Substitutions in a nanobody against a GIY-YIG nuclease family protein

The surface this nanobody covers is mainly a helical stretch where an exposed acidic side chain lies among hydrophobic and polar neighbours. It belongs to a GIY-YIG nuclease family protein from a Saprospiraceae bacterium, and the sequence may represent a single domain. All structures and binding effects described here are computed, and none has been measured.

Target: MHINRLRPTKPQRRSRSPQDSHIYKVYILKCSDGRFYVGKTKNLDNRLERHRRGEVSFTASRLPFTLVTYIAFDDEWKAVQLQDFMLSYYQVFLVKKVFFN

Starting nanobody: QVQLQESGGGLVQPGGSLRLSCAASGSDFRILGMGWYRQDPGKGRELVALIYKFGITEYAGSVKGRFTISRDNAKNTVYLEMSSLKPEDTAVYYCNAQVYREGHPPQQFWGQGTQVTVSS

Residues are numbered sequentially along each chain, not by an antibody scheme. At the start, the binder's R30, L32, K53 and F54 gather around target D84, while its CDR3 loop reaches target Q83, L87 and F58. Each variant is built on the best design so far, called the template, and compared with it.

Variant 1. P105E replaces a CDR3 proline that rests against target F58. If it is introduced, the predicted verdict for binding is essentially no change, so the template stays. The glutamate keeps the F58 contact and forms salt bridges with target R35 and R62. Exposed charge pairs often repay little more than the cost of displacing water, which may be why they bring no gain.

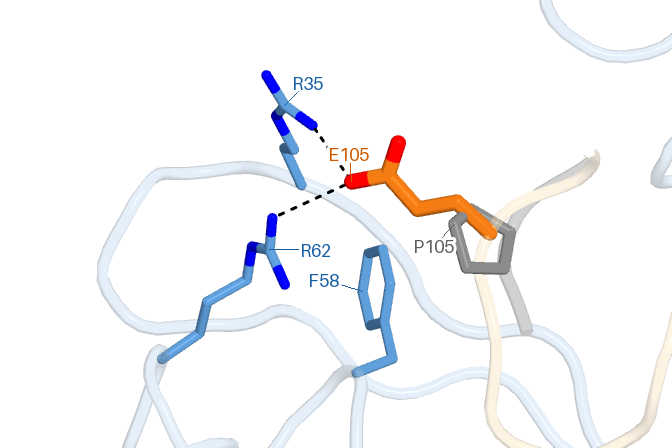
P105E beside target R35, F58 and R62, with the old side chain gray, the new one orange and target residues blue. Here and below, any dashes link polar atoms that lie close in one sampled model; the text follows the consensus of the predictions, so the two can differ.

Variant 2. F54Y adds a hydroxyl to a CDR2 ring that lies against target Q81, D84 and F85. From what the model says, it likely diminishes binding, and it is dropped. The variant has no dependable placement on the target, so one can only infer that this site prefers a wholly nonpolar ring.

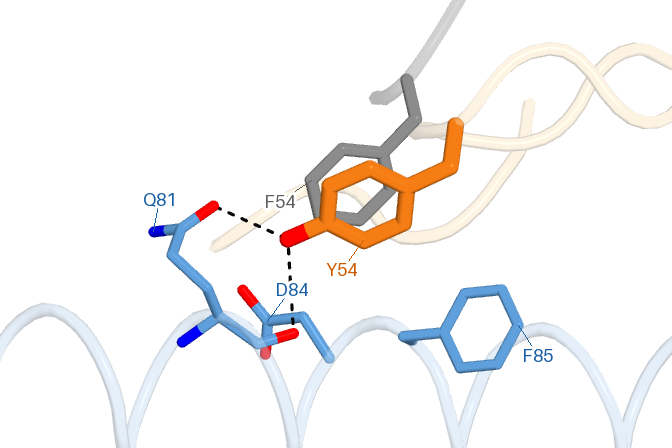
F54Y with target Q81, D84 and F85.

Variant 3. Q108E puts a negative charge at a CDR3 position with no consistent target contact. It may leave the binder about as potent as the template in predicted binding, and it is not kept. A neutral result is plausible away from the interface, although this variant's position on the target is uncertain.

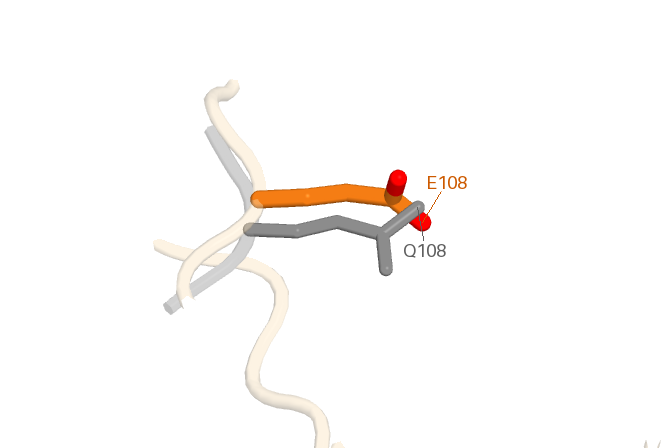
Q108E, with no target residue near enough to draw.

Variant 4. Y52D and E58I in CDR2 come with Y100W and P105G in CDR3. Beforehand, Y52 grazes target S88, E58 has no regular partner, Y100 hydrogen-bonds to target Q83 and leans on L87, and P105 meets target F58. Following these substitutions, the binder is predicted to bind more tightly, and all four enter the template. D52 sits against target S88, I58 covers target V92, V95, K96 and F100, and W100 spans target Y37 and L87. G105 only brushes the surface, while binder G103 and H104 gain hydrogen bonds to target S57. Extra hydrophobic burial is a reasonable explanation, but no single substitution can take the credit.

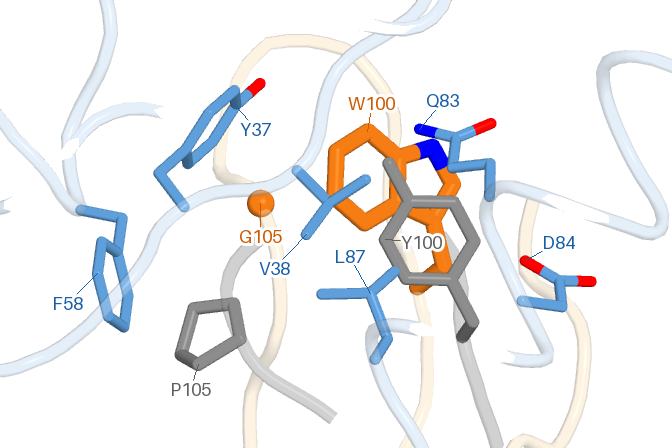
Y100W and P105G near target Y37, F58, Q83 and L87.

Variant 5. P106E changes a CDR3 proline that now nestles against target Y37 and F58. Carrying it, the binder is expected to attach less firmly, so the proline stays. No clear binding arrangement emerges. Proline stiffens a loop and fits well against aromatic rings, and a flexible, charged glutamate probably does neither.

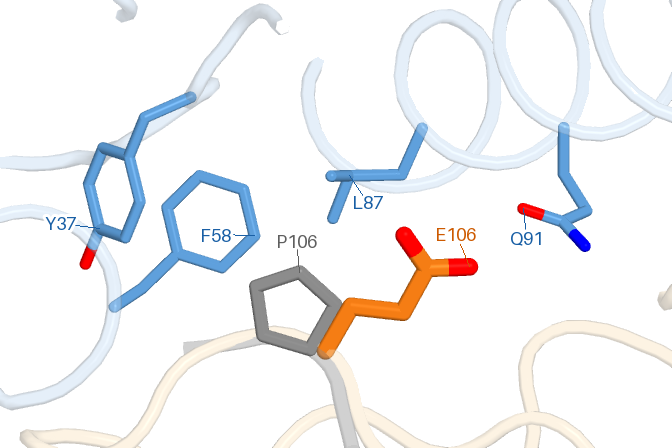
P106E with target Y37, F58, L87 and Q91.

Variant 6. K53R, F54Y, Q98W and W100Y arrive together. In the template, K53 forms a salt bridge with target D84, F54 contacts target D84, F85 and S88, Q98 hydrogen-bonds to target Q91, and W100 lies on target Y37 and L87. The modelled effect is a probable large impairment, and the set is discarded. The model cannot place this binder reliably. F54Y is already unfavourable alone, but the share of the other three is unknown.

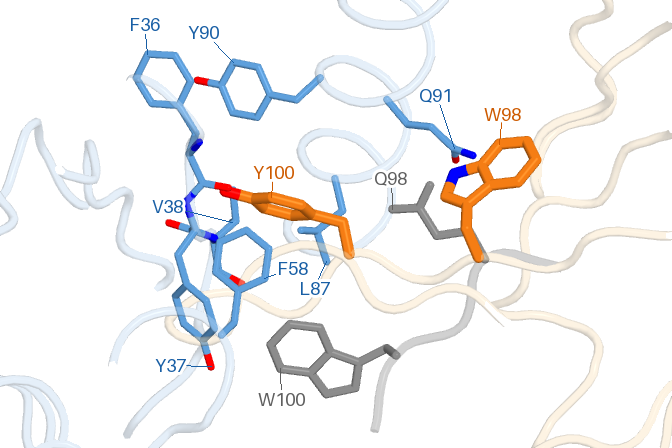
W100Y and Q98W, laid onto the template's pose, near target Y37, L87, Y90 and Q91.

Variant 7. R30W and F54L are combined with G105D and P106D. R30, in CDR1, hydrogen-bonds to target Q83 and pairs with D84, F54 sits by target F85, and G105 and P106 face target Y37 and F58. If all four are introduced, the predicted verdict is severe impairment, and the template stands. With no trustworthy complex to inspect, the lost salt bridge, the lost ring and the two acids beside aromatic residues all remain suspects.

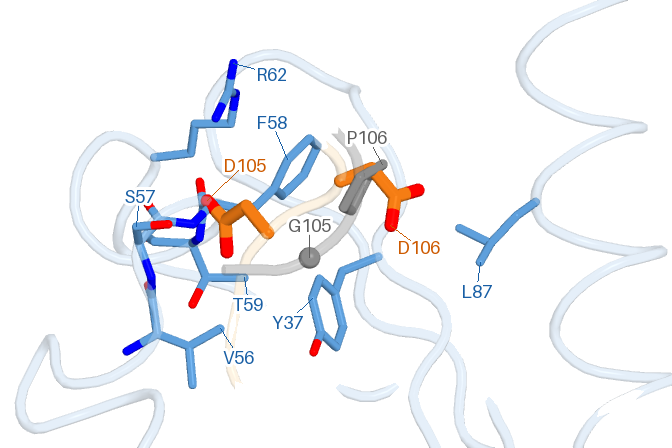
P106D and G105D, laid onto the template's pose, near target Y37, S57, F58 and R62.

Variant 8. R30E, L32Y, D52T and P106D alter all three CDRs. The old residues contact, in order, target Q83 and D84; D84, L87 and S88; S88; and Y37 and F58. From what the model says, the combination likely diminishes binding greatly, and none of it is retained. The binder finds no settled position. Reversing the charge at position 30 could turn attraction to target D84 into repulsion, though this variant does not isolate that effect.

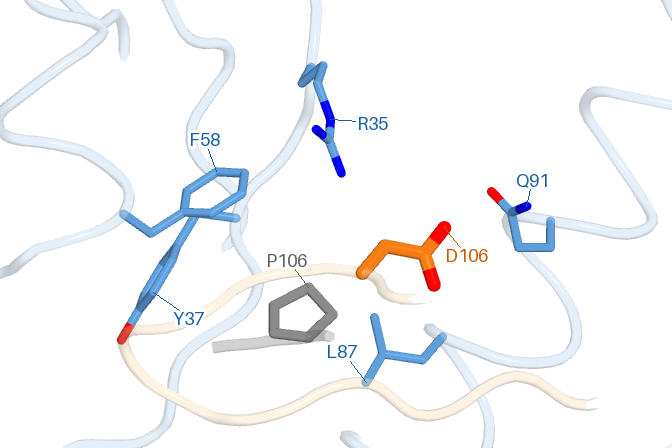
P106D with target R35, Y37, F58, L87 and Q91.

Variant 9. D52Y restores the original tyrosine in place of an aspartate that touches target S88. By prediction, it may render the binder far more potent at binding, and this becomes the template. Y52 now lies against target Q91 and V92, and binder I56 also reaches V92, although a few contacts elsewhere loosen. A ring presumably covers this partly hydrophobic surface better than a short acid does. Variant 4 therefore seems to have improved despite Y52D: a successful group can hide a costly member.

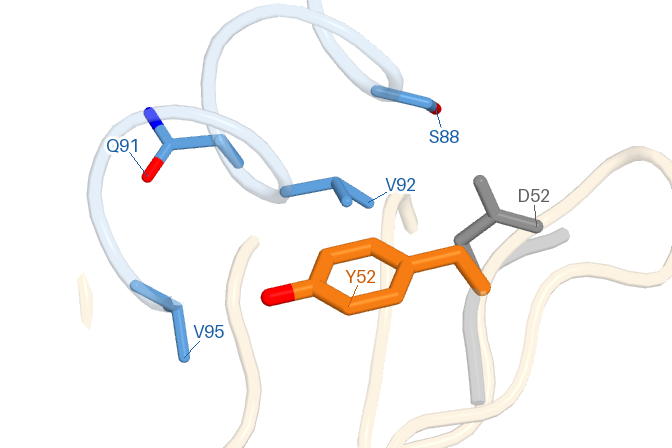
D52Y with target S88, Q91, V92 and V95.

Variant 10. R30E, L50N, F54I and G103L are made together. R30 bonds to target Q83 and D84, L50 rests on target V95, F54 contacts target D84 and F85, and the backbone of G103 hydrogen-bonds to that of target S57. Following these substitutions, the binder is predicted to bind much less tightly, so they are abandoned. No credible complex results. The charge reversal and weakened hydrophobic packing are both plausible causes, but they cannot be separated.

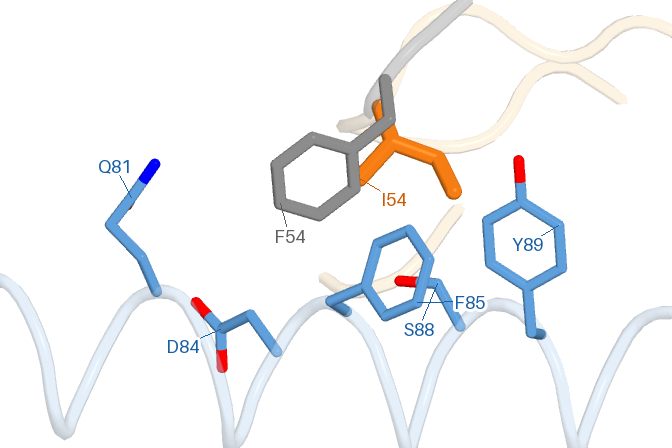
F54I, laid onto the template's pose, near target Q81, D84, F85 and Y89.

Variant 11. L32Y, K53R, W100Y and H104Y replace residues that touch, respectively, target L87; D84; Q83 and L87; and S57 and F58. Carrying them, the binder is expected to attach far less firmly, and the template is unchanged. Its placement is unresolved, so contacts cannot explain the loss. Even conservative-looking exchanges, such as lysine to arginine, alter shape in ways a close-fitting interface may not accept.

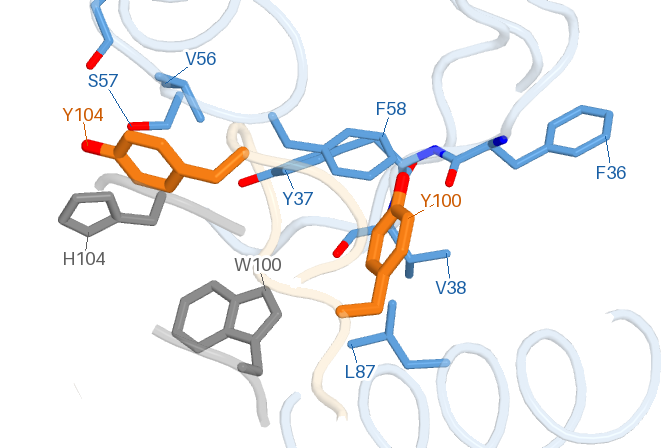
W100Y and H104Y, laid onto the template's pose, near target Y37, S57, F58 and L87.

Variant 12. Q98T shortens a CDR3 side chain that now only skims target Q91 and V95. The modelled effect is a probable wash, so Q98 remains. T98 sits against target Q91, binder W100 reaches target V38, E102 bonds to target Q83, and P106 shifts from target F58 to Q91. Binder G103 loses its backbone bond to target S57. The loop appears to trade contacts of similar worth.

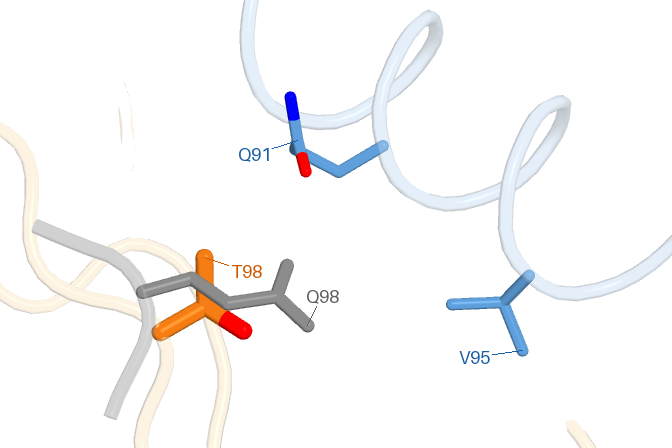
Q98T with target Q91 and V95.

Variant 13. K53I, F54Y, W100Y and G105P are combined. K53 pairs with target D84, F54 contacts target D84 and F85, W100 lies on target Q83 and L87, and G105 grazes target Y37 and F58. If these are introduced, the predicted verdict is impairment, and they are set aside. I53 touches target D84 and S88, Y54 hydrogen-bonds to the backbone of target Q81, Y100 bonds to target Q83, and P105 meets target F58. However, the salt bridge from position 53 disappears, as do the G103 and H104 bonds to target S57 and the P106 contact with target F58. These losses may outweigh the new hydrogen bonds.

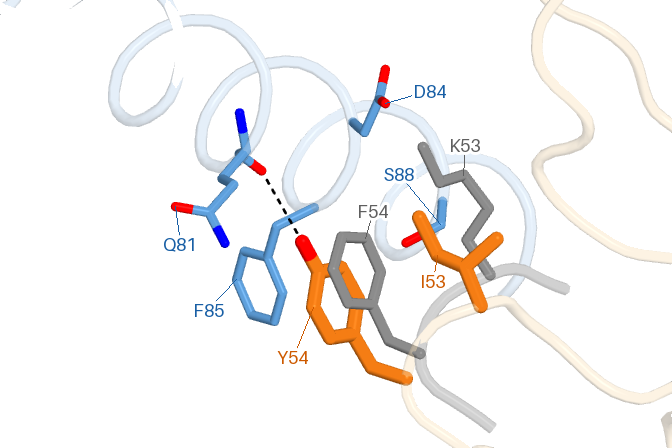
F54Y and K53I with target Q81, D84, F85 and S88.

Variant 14. R30Y exchanges the arginine that hydrogen-bonds to target Q83 and forms a salt bridge with D84. From what the model says, it likely diminishes binding sharply, so R30 is kept. The variant has no well-defined binding mode. Tyrosine can donate a hydrogen bond but offers no positive charge, and the similar results with tryptophan and glutamate in earlier combinations fit a need for that charge.

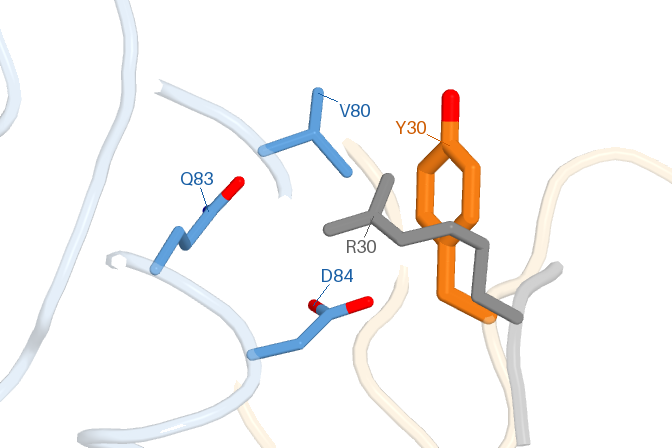
R30Y, laid onto the template's pose, near target V80, Q83 and D84.

Variant 15. L50W enlarges the CDR2 leucine resting on target V95. It may render the binder much less potent in predicted binding, and it is rejected. The model gives no convincing docked structure. Tryptophan is probably too bulky here, even though it is hydrophobic.

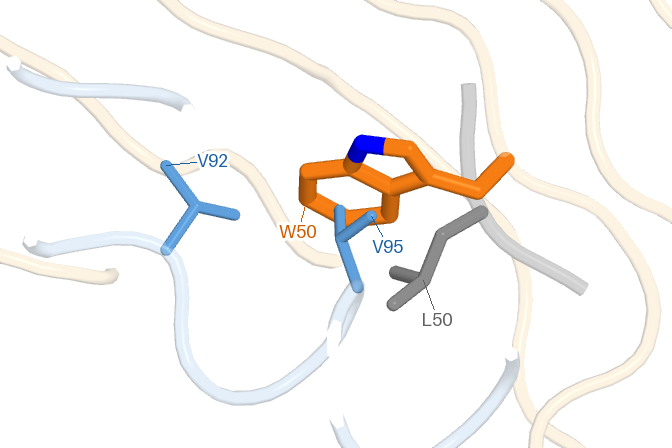
L50W with target V92 and V95.

Variant 16. I58N puts a polar amide in place of the isoleucine covering target V92, V95, K96 and F100. Following it, the binder is predicted to bind far less tightly, so I58 stays. The complex becomes uncertain. Asparagine is similar in size, which points to hydrophobic character as what this patch needs and suggests that E58I contributed to variant 4.

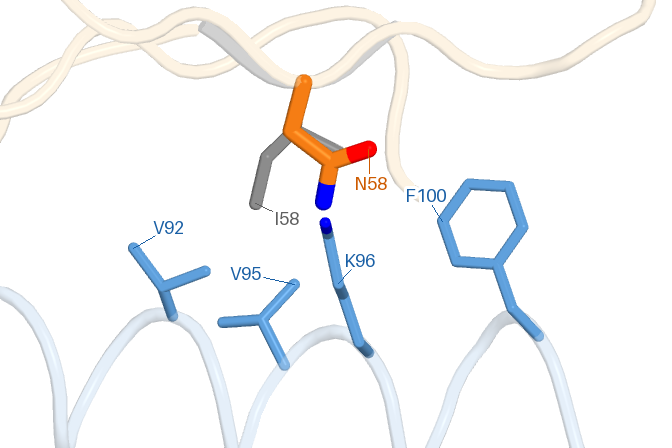
I58N, laid onto the template's pose, near target V92, V95, K96 and F100.

Variant 17. G103M adds a side chain to a CDR3 residue that meets target S57 through a backbone hydrogen bond. Carrying it, the binder is expected to attach more firmly, and it joins the template. M103 keeps that bond and lies across target R50, E55 and V56. Flexible methionine probably settles onto the valine and the carbon stems of the two charged residues, adding contact without disturbing the backbone pairing.

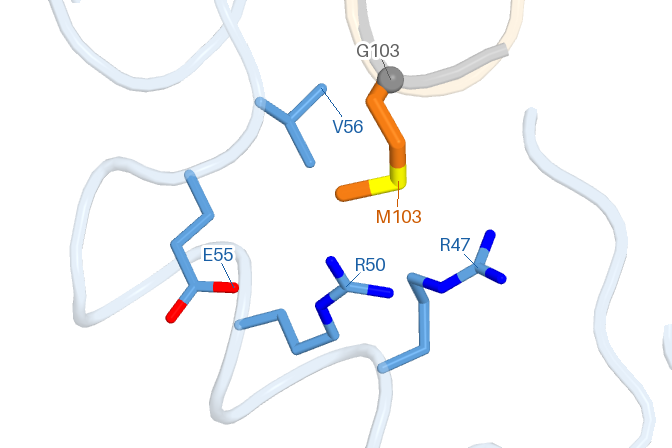
G103M with target R47, R50, E55 and V56.

Variant 18. G105E replaces the glycine that lightly touches target Y37 and F58. The modelled effect is a probable large impairment, and the glycine is retained. E105 contacts target F58 and forms a salt bridge with R62, but binder W100 leaves target Y37, and both H104 and P106 lose their hold on target F58. Glutamate was neutral in variant 1, where it replaced proline in a different CDR3. The present loop seems to depend on glycine's small size or backbone freedom.

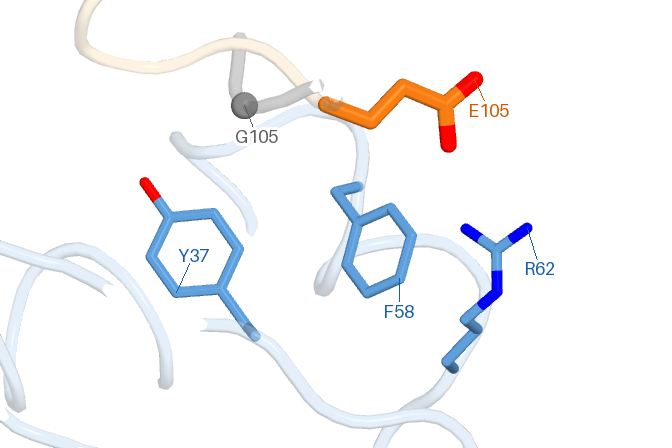
G105E with target Y37, F58 and R62.

The best design overall is variant 17, which differs from the start by E58I, Y100W, G103M and P105G. It is predicted to bind far better than the starting nanobody, with a confidently modelled interface.

Final nanobody: QVQLQESGGGLVQPGGSLRLSCAASGSDFRILGMGWYRQDPGKGRELVALIYKFGITIYAGSVKGRFTISRDNAKNTVYLEMSSLKPEDTAVYYCNAQVWREMHGPQQFWGQGTQVTVSS

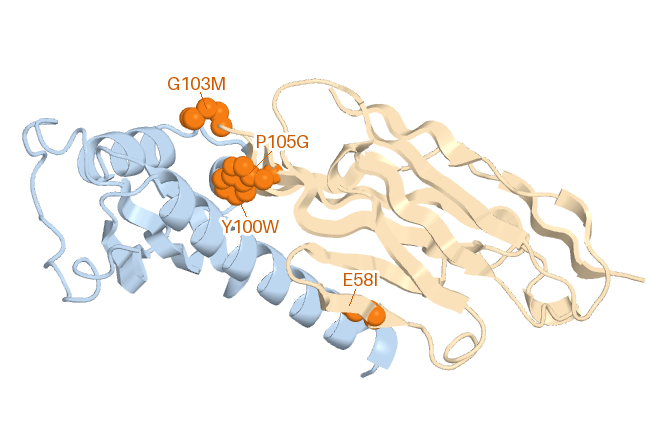
The final complex, with the target pale blue, the binder pale orange and side chains that differ from the start as orange spheres.

The predictions favor a binder that holds three parts of this target. Around target D84, they favor positive charge from binder R30 and K53, flanked by L32 and an unmodified phenylalanine ring at 54. The evidence is strongest for R30, since K53 and L32 change only in groups.

Over target Q91, V92, V95, F99 and F100, they favor well-fitted hydrophobic side chains: leucine at binder position 50, tyrosine at 52 and isoleucine at 58, supported by I56 and the framework's Y37 and L47. Along target Y37, L87 and the E55 to F58 segment, they favor a CDR3 with methionine at 103, glycine at 105, proline at 106 and backbone hydrogen bonds to target S57 and F58. Binder W100 accompanies these, though it is never tested alone.

The changes to avoid, by these predictions, are removing the charge at binder position 30, adding bulk at 50 or a hydroxyl at 54, placing a small polar residue at 52 or 58, and putting acids at 105 or 106 in the final loop. A new salt bridge or hydrogen bond is not enough for a predicted gain if the surrounding fit suffers.